Reading the interface between a nanobody and a PepSY-like protein

The starting design is a 118-residue nanobody set against a PepSY-like beta-lactamase inhibitor from Sphingobacteriaceae. Every structure and binding effect described here is a model prediction, not an experimental finding.

Target sequence: MKTYILAAAALLTFTGISTVKAAETKTPLTLTISADSTQKVPVKLEELPAPVTATLKADAYKDWTATTAFLVTAADKSQYYQIDVKKGTEKAFIKINKDGVVVQ

Starting nanobody: QVQLVESGGGLVQPGGSLRLSCAASGFSFSNYNMNWYRQVPGQGLEWVTSISVVGNKAYADSVKGRFTVSRDNPKSTVSLQMNSLKPEDTGVYYCMARGPFNNADFHWGQGTQVTVSS

Computed backbone of the complex, before any changes:
């Protein structure tokens, strides 16, 4: 089922006032990182590099399940994965590069 | 109380070697990702190397091939072997422990001075 958020749109003709059609808008604002050169792209969990998967199998993470992953490209062109994890209702995230090393 | 204590710094000639050590206490060391940073005079804090909970390693381009990070979980230590040292490696070297997650706590050591000079 498509969900529409209505936004007002004006359709005006030069010869007069015309009917204004409301445009539906999508869901509320997705927070975008305001550092304008940072890019964040969804990636499939099964496509994560083997070193990343090896780190996530460590005892420190054994009770946590990965939910979503993103490839993040920082302003200096360095890349890391952000991996969201959960344990029941608890949520956490890991920033980890292609070599399986947690970055800051 | 968490402690990270760096040691092994000192004065060395260009081309020389040093081995830094970071002794950890007060937390479950094997669950922490370990890091080395340095404060170089006239520059900000610079990442040097990291070693994951499973021993995966990463290095800054400026130190690749010269520096080797290692960890000893039974002894709760992380070490940095620094070879072929250059004057630009001069700085205060800090150990940093990050918990399993990036929204978890992290801890800094007090630092150890490395000076590479004739």
């Amino acid at each position: 089922m498509k969900t529409y958020i209505l936004a007002a749109a004006a359709l005006l003709t030069f010869t007069g006032i015309s009917t204004v059609k409301a445009a539906e808008t999508k869901t509320p604002l997705t927070l975008t990182i305001s550092a304008d050169s940072t890019q964040k792209v969804p990636v499939k969990l099964e496509e994560l590099p083997a070193p990343v998967t090896a780190t996530l199998k460590a005892d420190a993470y054994k009770d946590w399940t990965a939910t979503t992953a993103f490839l993040v490209t920082a302003a200096d062109k360095s890349q890391y994965y952000q991996i969201d994890v959960k344990k029941g209702t608890e949520k956490a995230f890991i920033k980890i590069n292609k070599d399986g090393v947690v970055v800051q | 109380q968490v402690q990270l204590v760096e040691s092994g710094g000192g004065l060395v000639q260009p081309g020389g070697s040093l081995r830094l050590s970071c002794a950890a206490s007060g937390f479950s060391f094997s669950n922490y990702n370990m890091n080395w940073y340095r404060q170089v005079p006239g520059q900000g804090l610079e990442w040097v190397t990291s070693i994951s909970v499973v021993g995966n390693k990463a290095y800054a381009d400026s130190v690749k091939g010269r520096f080797t990070v290692s960890r000893d979980n039974p002894k709760s230590t992380v070490s940095l072997q620094m070879n072929s040292l250059k004057p630009e490696d001069t700085g205060v070297y800090y150990c940093m422990a990050r918990g399993p997650f990036n929204n978890a706590d992290f801890h800094w050591g007090q630092g150890t001075q490395v000076t590479v000079s004739s």

Residues are numbered sequentially along each chain, without an antibody numbering scheme. The nanobody's CDR3 reaches between a helical stretch of the target, around A60 and Y61, and a strand carrying A92, F93 and I94. CDR1 meets the target's A60, Y61 and V102, while CDR2 lies over its T55, A58 and V101. Each design edits the baseline, meaning the best nanobody so far.

Does S52A leave binding unchanged? S52, in CDR2, only grazes the target's T55, G100 and V101. No, predicted binding goes down. The alanine still skims G100 and V101, but the nanobody moves and its N56 loses a hydrogen bond to the target's T55. The serine hydroxyl may help hold the loop in place.

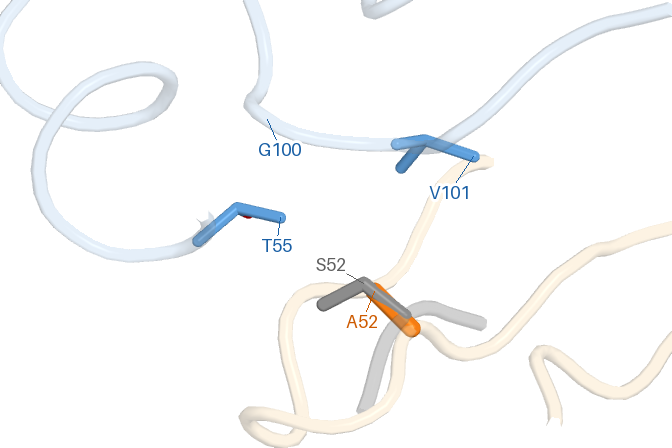
S52A near target residues T55, G100 and V101, with the old side chain gray, the new one orange and the target's residues blue. In every panel, a dashed line is a polar contact in that particular model; a bond that most other predictions lack is treated as absent in the text.

Do N33M and N102V together compromise recognition of the target? N33, in CDR1, hydrogen-bonds to the target's Y61 and touches its V102. N102, in CDR3, pairs backbone to backbone with the target's F93, lies along F93, I94 and K95, and hydrogen-bonds to the backbones of K95 and V103. Yes, predicted recognition is badly compromised. The model cannot place this nanobody reliably. Both edits trade a polar amide for a hydrophobic group, and their effects cannot be separated.

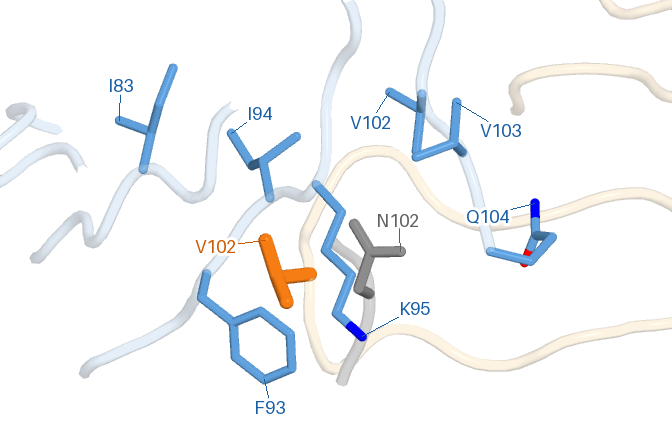
N102V with target residues including F93, I94, K95 and V103.

Does P100V damage binding? P100, in CDR3, rests against the target's A60 and Y61, and its backbone hydrogen-bonds to Y61. It does, and predicted binding suffers heavily. No dependable complex emerges. Valine is similar in size but lacks the ring that restrains proline's backbone, so the loop may lose a useful bend.

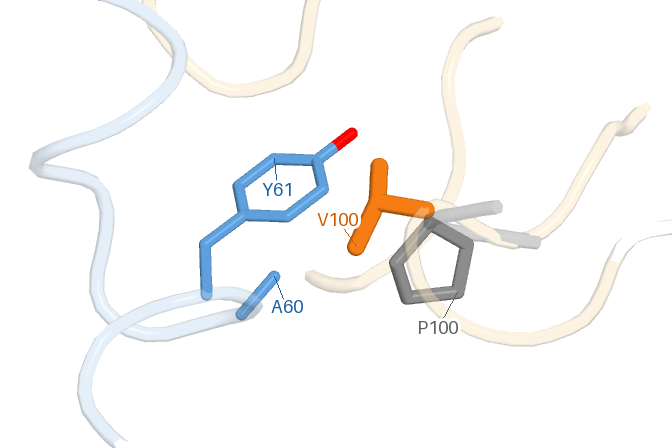
P100V beside the target's A60 and Y61.

Does N33P, which replaces the CDR1 asparagine touching the target's Y61 and V102, leave binding unchanged? Yes, predicted binding is about the same, and the baseline stays. Proline keeps the V102 contact but cannot make the hydrogen bond to Y61. As the nanobody resettles, its V53 meets Y61 and its P100 reaches I94 and V102, while contacts with the target's T55 and one with Q104 fall away. The gains may offset the losses, and the original bond to Y61 looks dispensable.

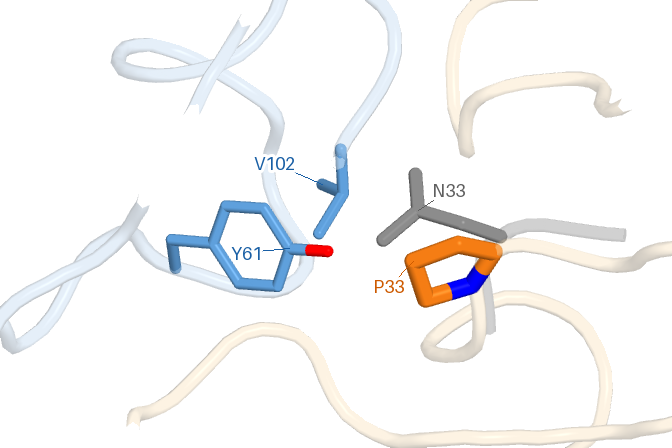
N33P with the target's Y61 and V102.

Does N102G compromise recognition? It removes the side chain from the CDR3 residue that runs along the target's F93, I94 and K95. Yes, predicted recognition falls sharply. The binding geometry becomes uncertain. Glycine can in principle still pair through its backbone, so the result suggests that the asparagine side chain matters too, or that glycine leaves the loop too flexible.

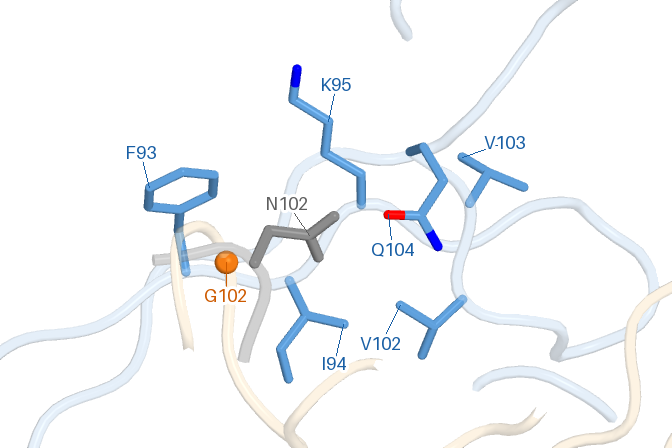
N102G alongside target residues including F93, I94 and K95.

Does N31G damage binding? N31 sits in CDR1 and leans on the target's A60. It does, and predicted binding suffers. The model offers no trustworthy arrangement to inspect. Losing that small contact or loosening CDR1 could be responsible.

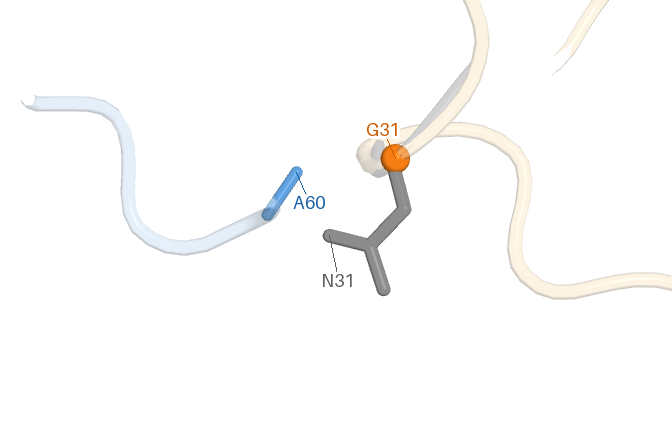
N31G next to the target's A60.

Does P100I leave binding unchanged? This puts isoleucine in place of the CDR3 proline that sits against the target's A60 and Y61. No, predicted binding goes down. Isoleucine keeps both contacts and the backbone hydrogen bond, but the nanobody shifts. Its V53 gains A60 and its N103 bonds to the backbone of F93, while N31 and N33 in CDR1 lose their holds. Since valine also fares poorly, proline's shape probably matters more than hydrophobicity alone.

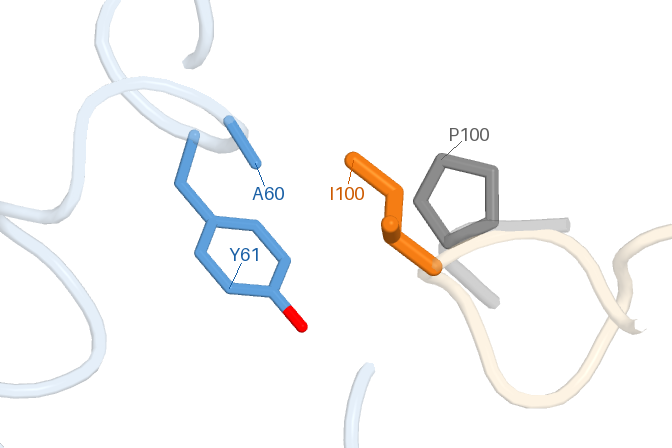
P100I with the target's A60 and Y61.

Does N102E compromise recognition? The asparagine in question bonds to the target's backbone at F93, K95 and V103. Yes, predicted recognition is compromised, though less severely than with glycine. The model does not settle on a complex. Glutamate is longer and charged, and its side chain cannot donate hydrogen bonds. Every replacement tried here lacks asparagine's amide, which plausibly suits the target's exposed backbone.

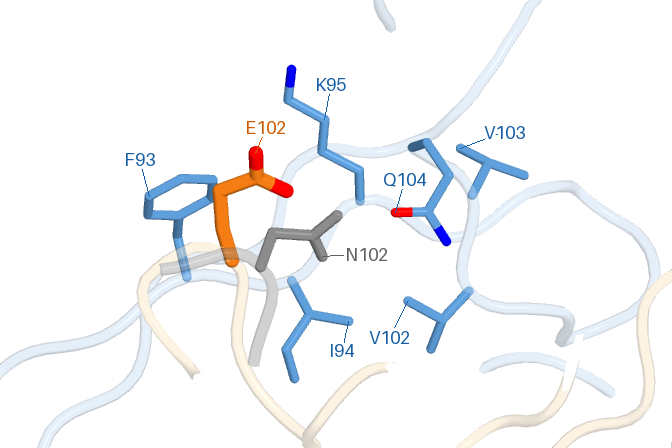
N102E with target residues including F93, K95 and V103.

Does N33Q damage binding? It lengthens by one carbon the CDR1 side chain that bonds to the target's Y61 and touches V102. It doesn't. Predicted binding improves, and this becomes the baseline. Glutamine gives up Y61, lies against V101 and V102, and hydrogen-bonds to the backbone of V102. The nanobody adjusts, shedding the bond from its N56 to T55 and contacts with the target's Q104 and A92. An amide with more reach seems to suit this loop of the target, offering a backbone bond that proline and methionine side chains are ill-equipped to make.

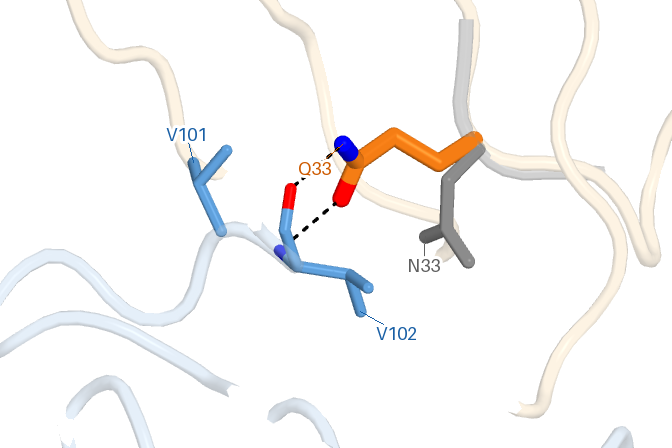
N33Q beside the target's V101 and V102.

Does S50R leave binding unchanged? S50, in CDR2, sits against the target's V101. No, predicted binding drops steeply. There is no reliable placement for the nanobody. A long, charged arginine is probably hard to accommodate where a small serine meets a hydrophobic side chain.

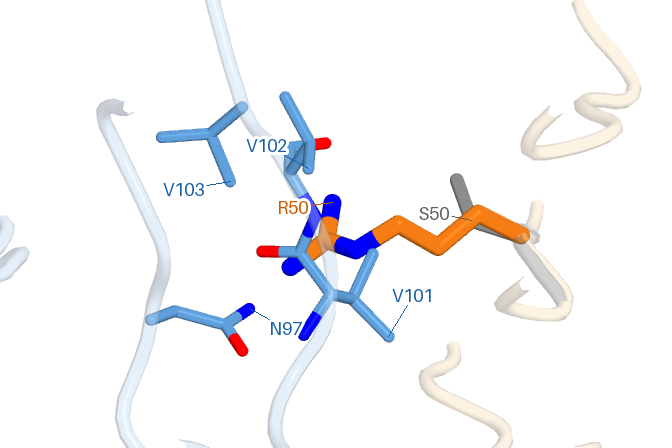
S50R with the target's N97, V101, V102 and V103.

Do V54L and K57T together compromise recognition? Both are in CDR2, where V54 now rests on the target's A54, T55 and A58, and K57 just brushes its D99 and V101. No, predicted recognition improves, and both edits join N33Q in the baseline. Leucine covers the same residues as valine, and threonine only skims V101. With a change in seating, the nanobody's N103 gains contact with F93, while its Q33 leaves V101, its V53 leaves the target's A58 and its N56 loses a bond to the backbone of P51. Leucine may fit the helix surface better, or removing the lysine may help, but neither edit is tested alone.

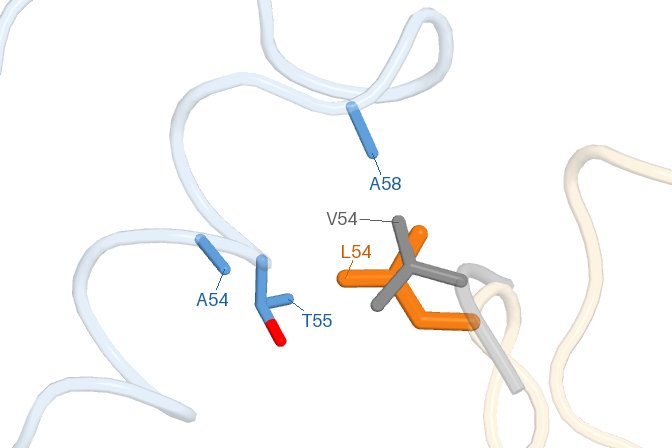
V54L with the target's A54, T55 and A58.

Does A58T damage binding? The nanobody's A58, in CDR2, touches the target's V101. It does, and predicted binding suffers. Threonine keeps that contact, and the nanobody's S52 also closes in on V101. Nothing is visibly lost, so the contacts do not explain the decline.

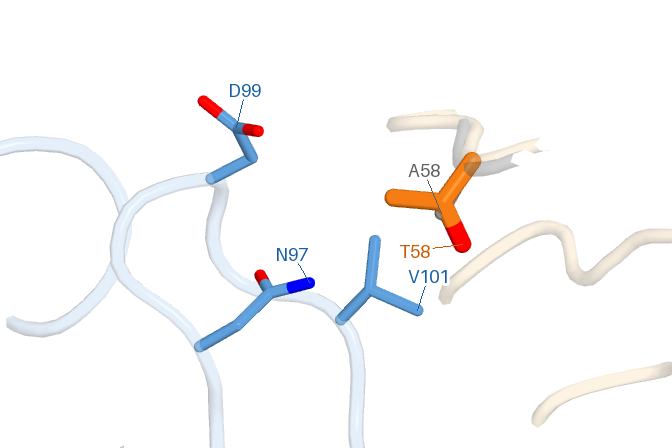
The nanobody's A58T with the target's N97, D99 and V101.

Does S52L leave binding unchanged? In the baseline, this CDR2 serine lies just within reach of the target's G100 and V101. No, predicted binding goes down a long way. Leucine presses against both, and the nanobody's Q33 and S50 gain contact with V101. But the nanobody is displaced: its N31 leaves A60, its L54 leaves the target's A54, and its N56 loses a hydrogen bond to the backbone of D99. Together with the alanine result, this suggests that the position needs to be both small and polar.

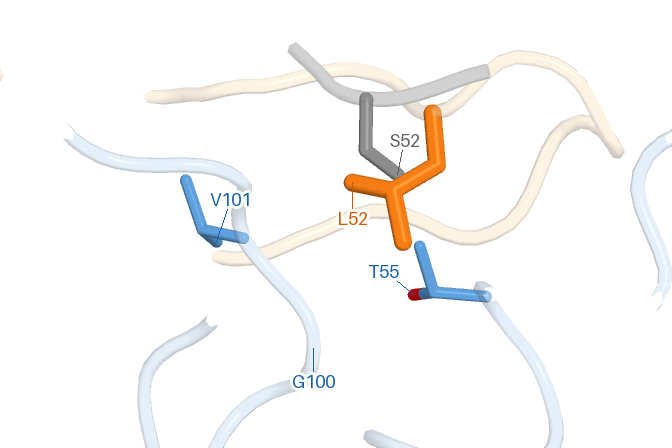
S52L near the target's T55, G100 and V101.

Does F101D compromise recognition? F101, in CDR3, nestles among the target's Y61, W64, V85, A92 and I94. Yes, predicted recognition is severely compromised. The model finds no convincing way to dock the nanobody. Aspartate would leave much of this hydrophobic pocket empty and put a charge where it is costly to bury.

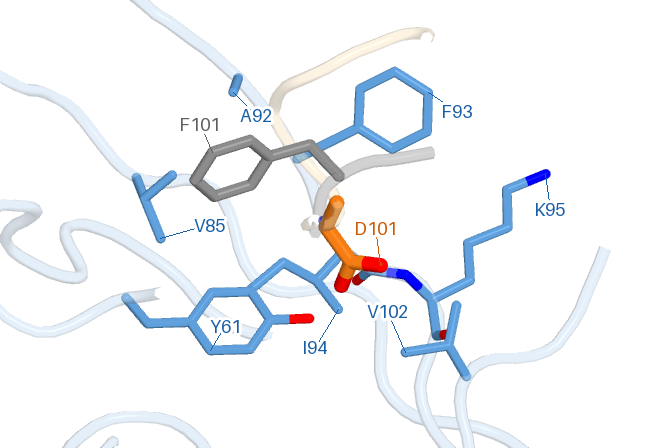
F101D among target residues including Y61, V85, A92 and I94.

Does F101Y damage binding? It adds a hydroxyl to the CDR3 ring lodged between the target's Y61, W64, V85, A92 and I94. It doesn't. Predicted binding improves greatly, and the edit enters the baseline. Tyrosine keeps those contacts apart from A92, reaches the target's L56 and hydrogen-bonds to the backbone of Y61. The interface rearranges around it. The nanobody's V53 meets Y61, P100 loses its backbone bond there, and N102 trades its I94 contact and K95 bond for contact with A92 and a further bond to the backbone of F93. The likely advantage is a ring that still fills the pocket while adding a polar anchor.

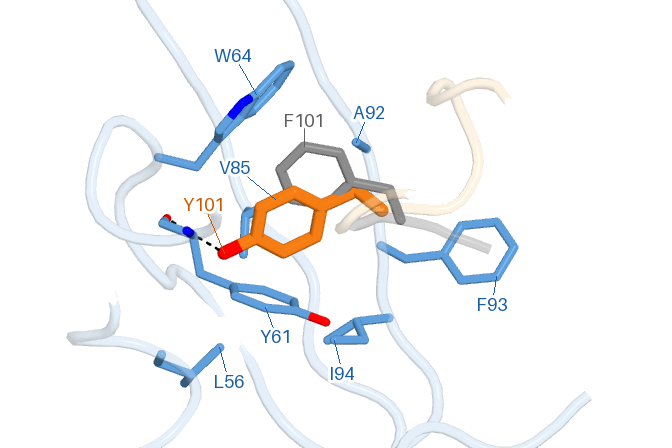
F101Y among target residues including L56, Y61, W64, V85 and I94.

Does V53N leave binding unchanged? V53, in CDR2, now lies against the target's Y61. No, predicted binding falls dramatically. The nanobody's position can no longer be called with confidence. Asparagine is close to valine in size but polar, and is probably a poorer partner for this aromatic surface.

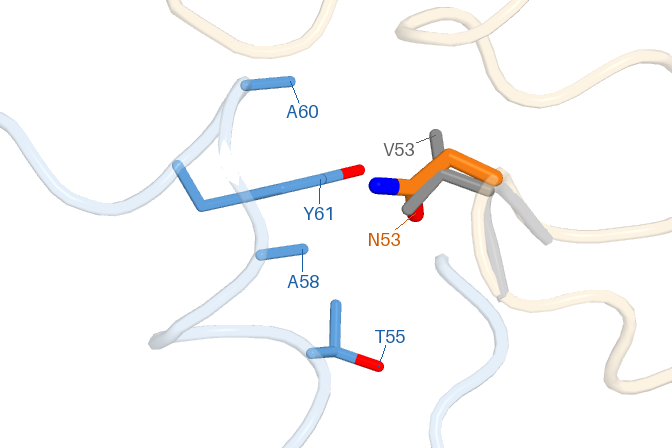
V53N with the target's T55, A58, A60 and Y61.

Do N31T and Y101R together compromise recognition? N31, in CDR1, touches the target's A60. Y101, in CDR3, fills the pocket formed by its L56, Y61, W64, V85 and I94 and bonds to the backbone of Y61. Yes, predicted recognition is deeply compromised. No credible complex results. Swapping the ring for a charged side chain is a likely cause, as with aspartate, but N31T may contribute too.

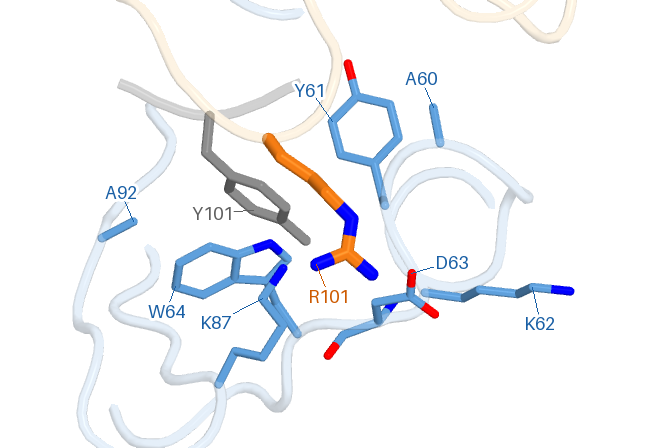
Y101R with target residues including Y61, W64, K87 and A92.

The best design overall carries N33Q, V54L, K57T and F101Y. It is predicted to bind far better than the start, and its interface is modelled with confidence.

Final nanobody: QVQLVESGGGLVQPGGSLRLSCAASGFSFSNYQMNWYRQVPGQGLEWVTSISVLGNTAYADSVKGRFTVSRDNPKSTVSLQMNSLKPEDTGVYYCMARGPYNNADFHWGQGTQVTVSS

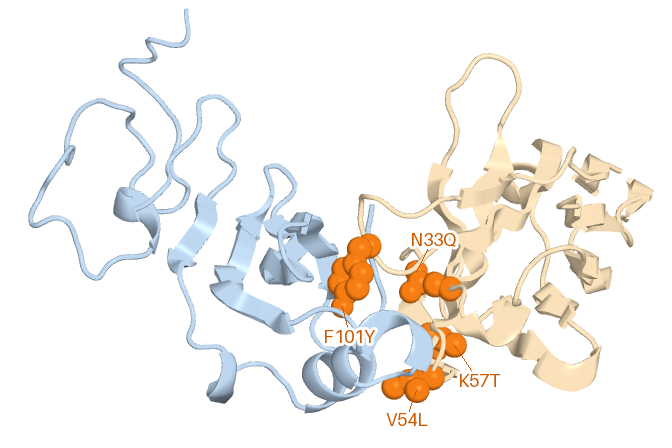
The whole final complex, with the target pale blue, the nanobody pale orange and the side chains that differ from the start as orange spheres.

So what does this target want? The predictions favor a CDR3 that grips both the helix and the strand. Nanobody position 101 calls for an aromatic ring, best of all tyrosine, to fill the pocket and bond to the backbone of the target's Y61. On either side, proline is preferred at 100, against A60 and Y61, and asparagine at 102, along the backbone of F93.

In CDR1, the predictions favor glutamine at 33, reaching the backbone of the target's V102, and keeping asparagine at 31 beside A60. In CDR2, they favor hydrophobic side chains toward the helix: valine at 53 against Y61, and leucine at 54, though the evidence for leucine comes only alongside threonine at 57. Facing the target's V101, small residues do best, with serine at 50 and 52 and alanine at 58.

The things to avoid, by these predictions, are charge in the aromatic pocket, added bulk around the target's V101, a polar side chain at 53, and glycine at 31 or 102. An added contact is no guarantee of stronger predicted binding, especially when it moves the nanobody off the ones it already has.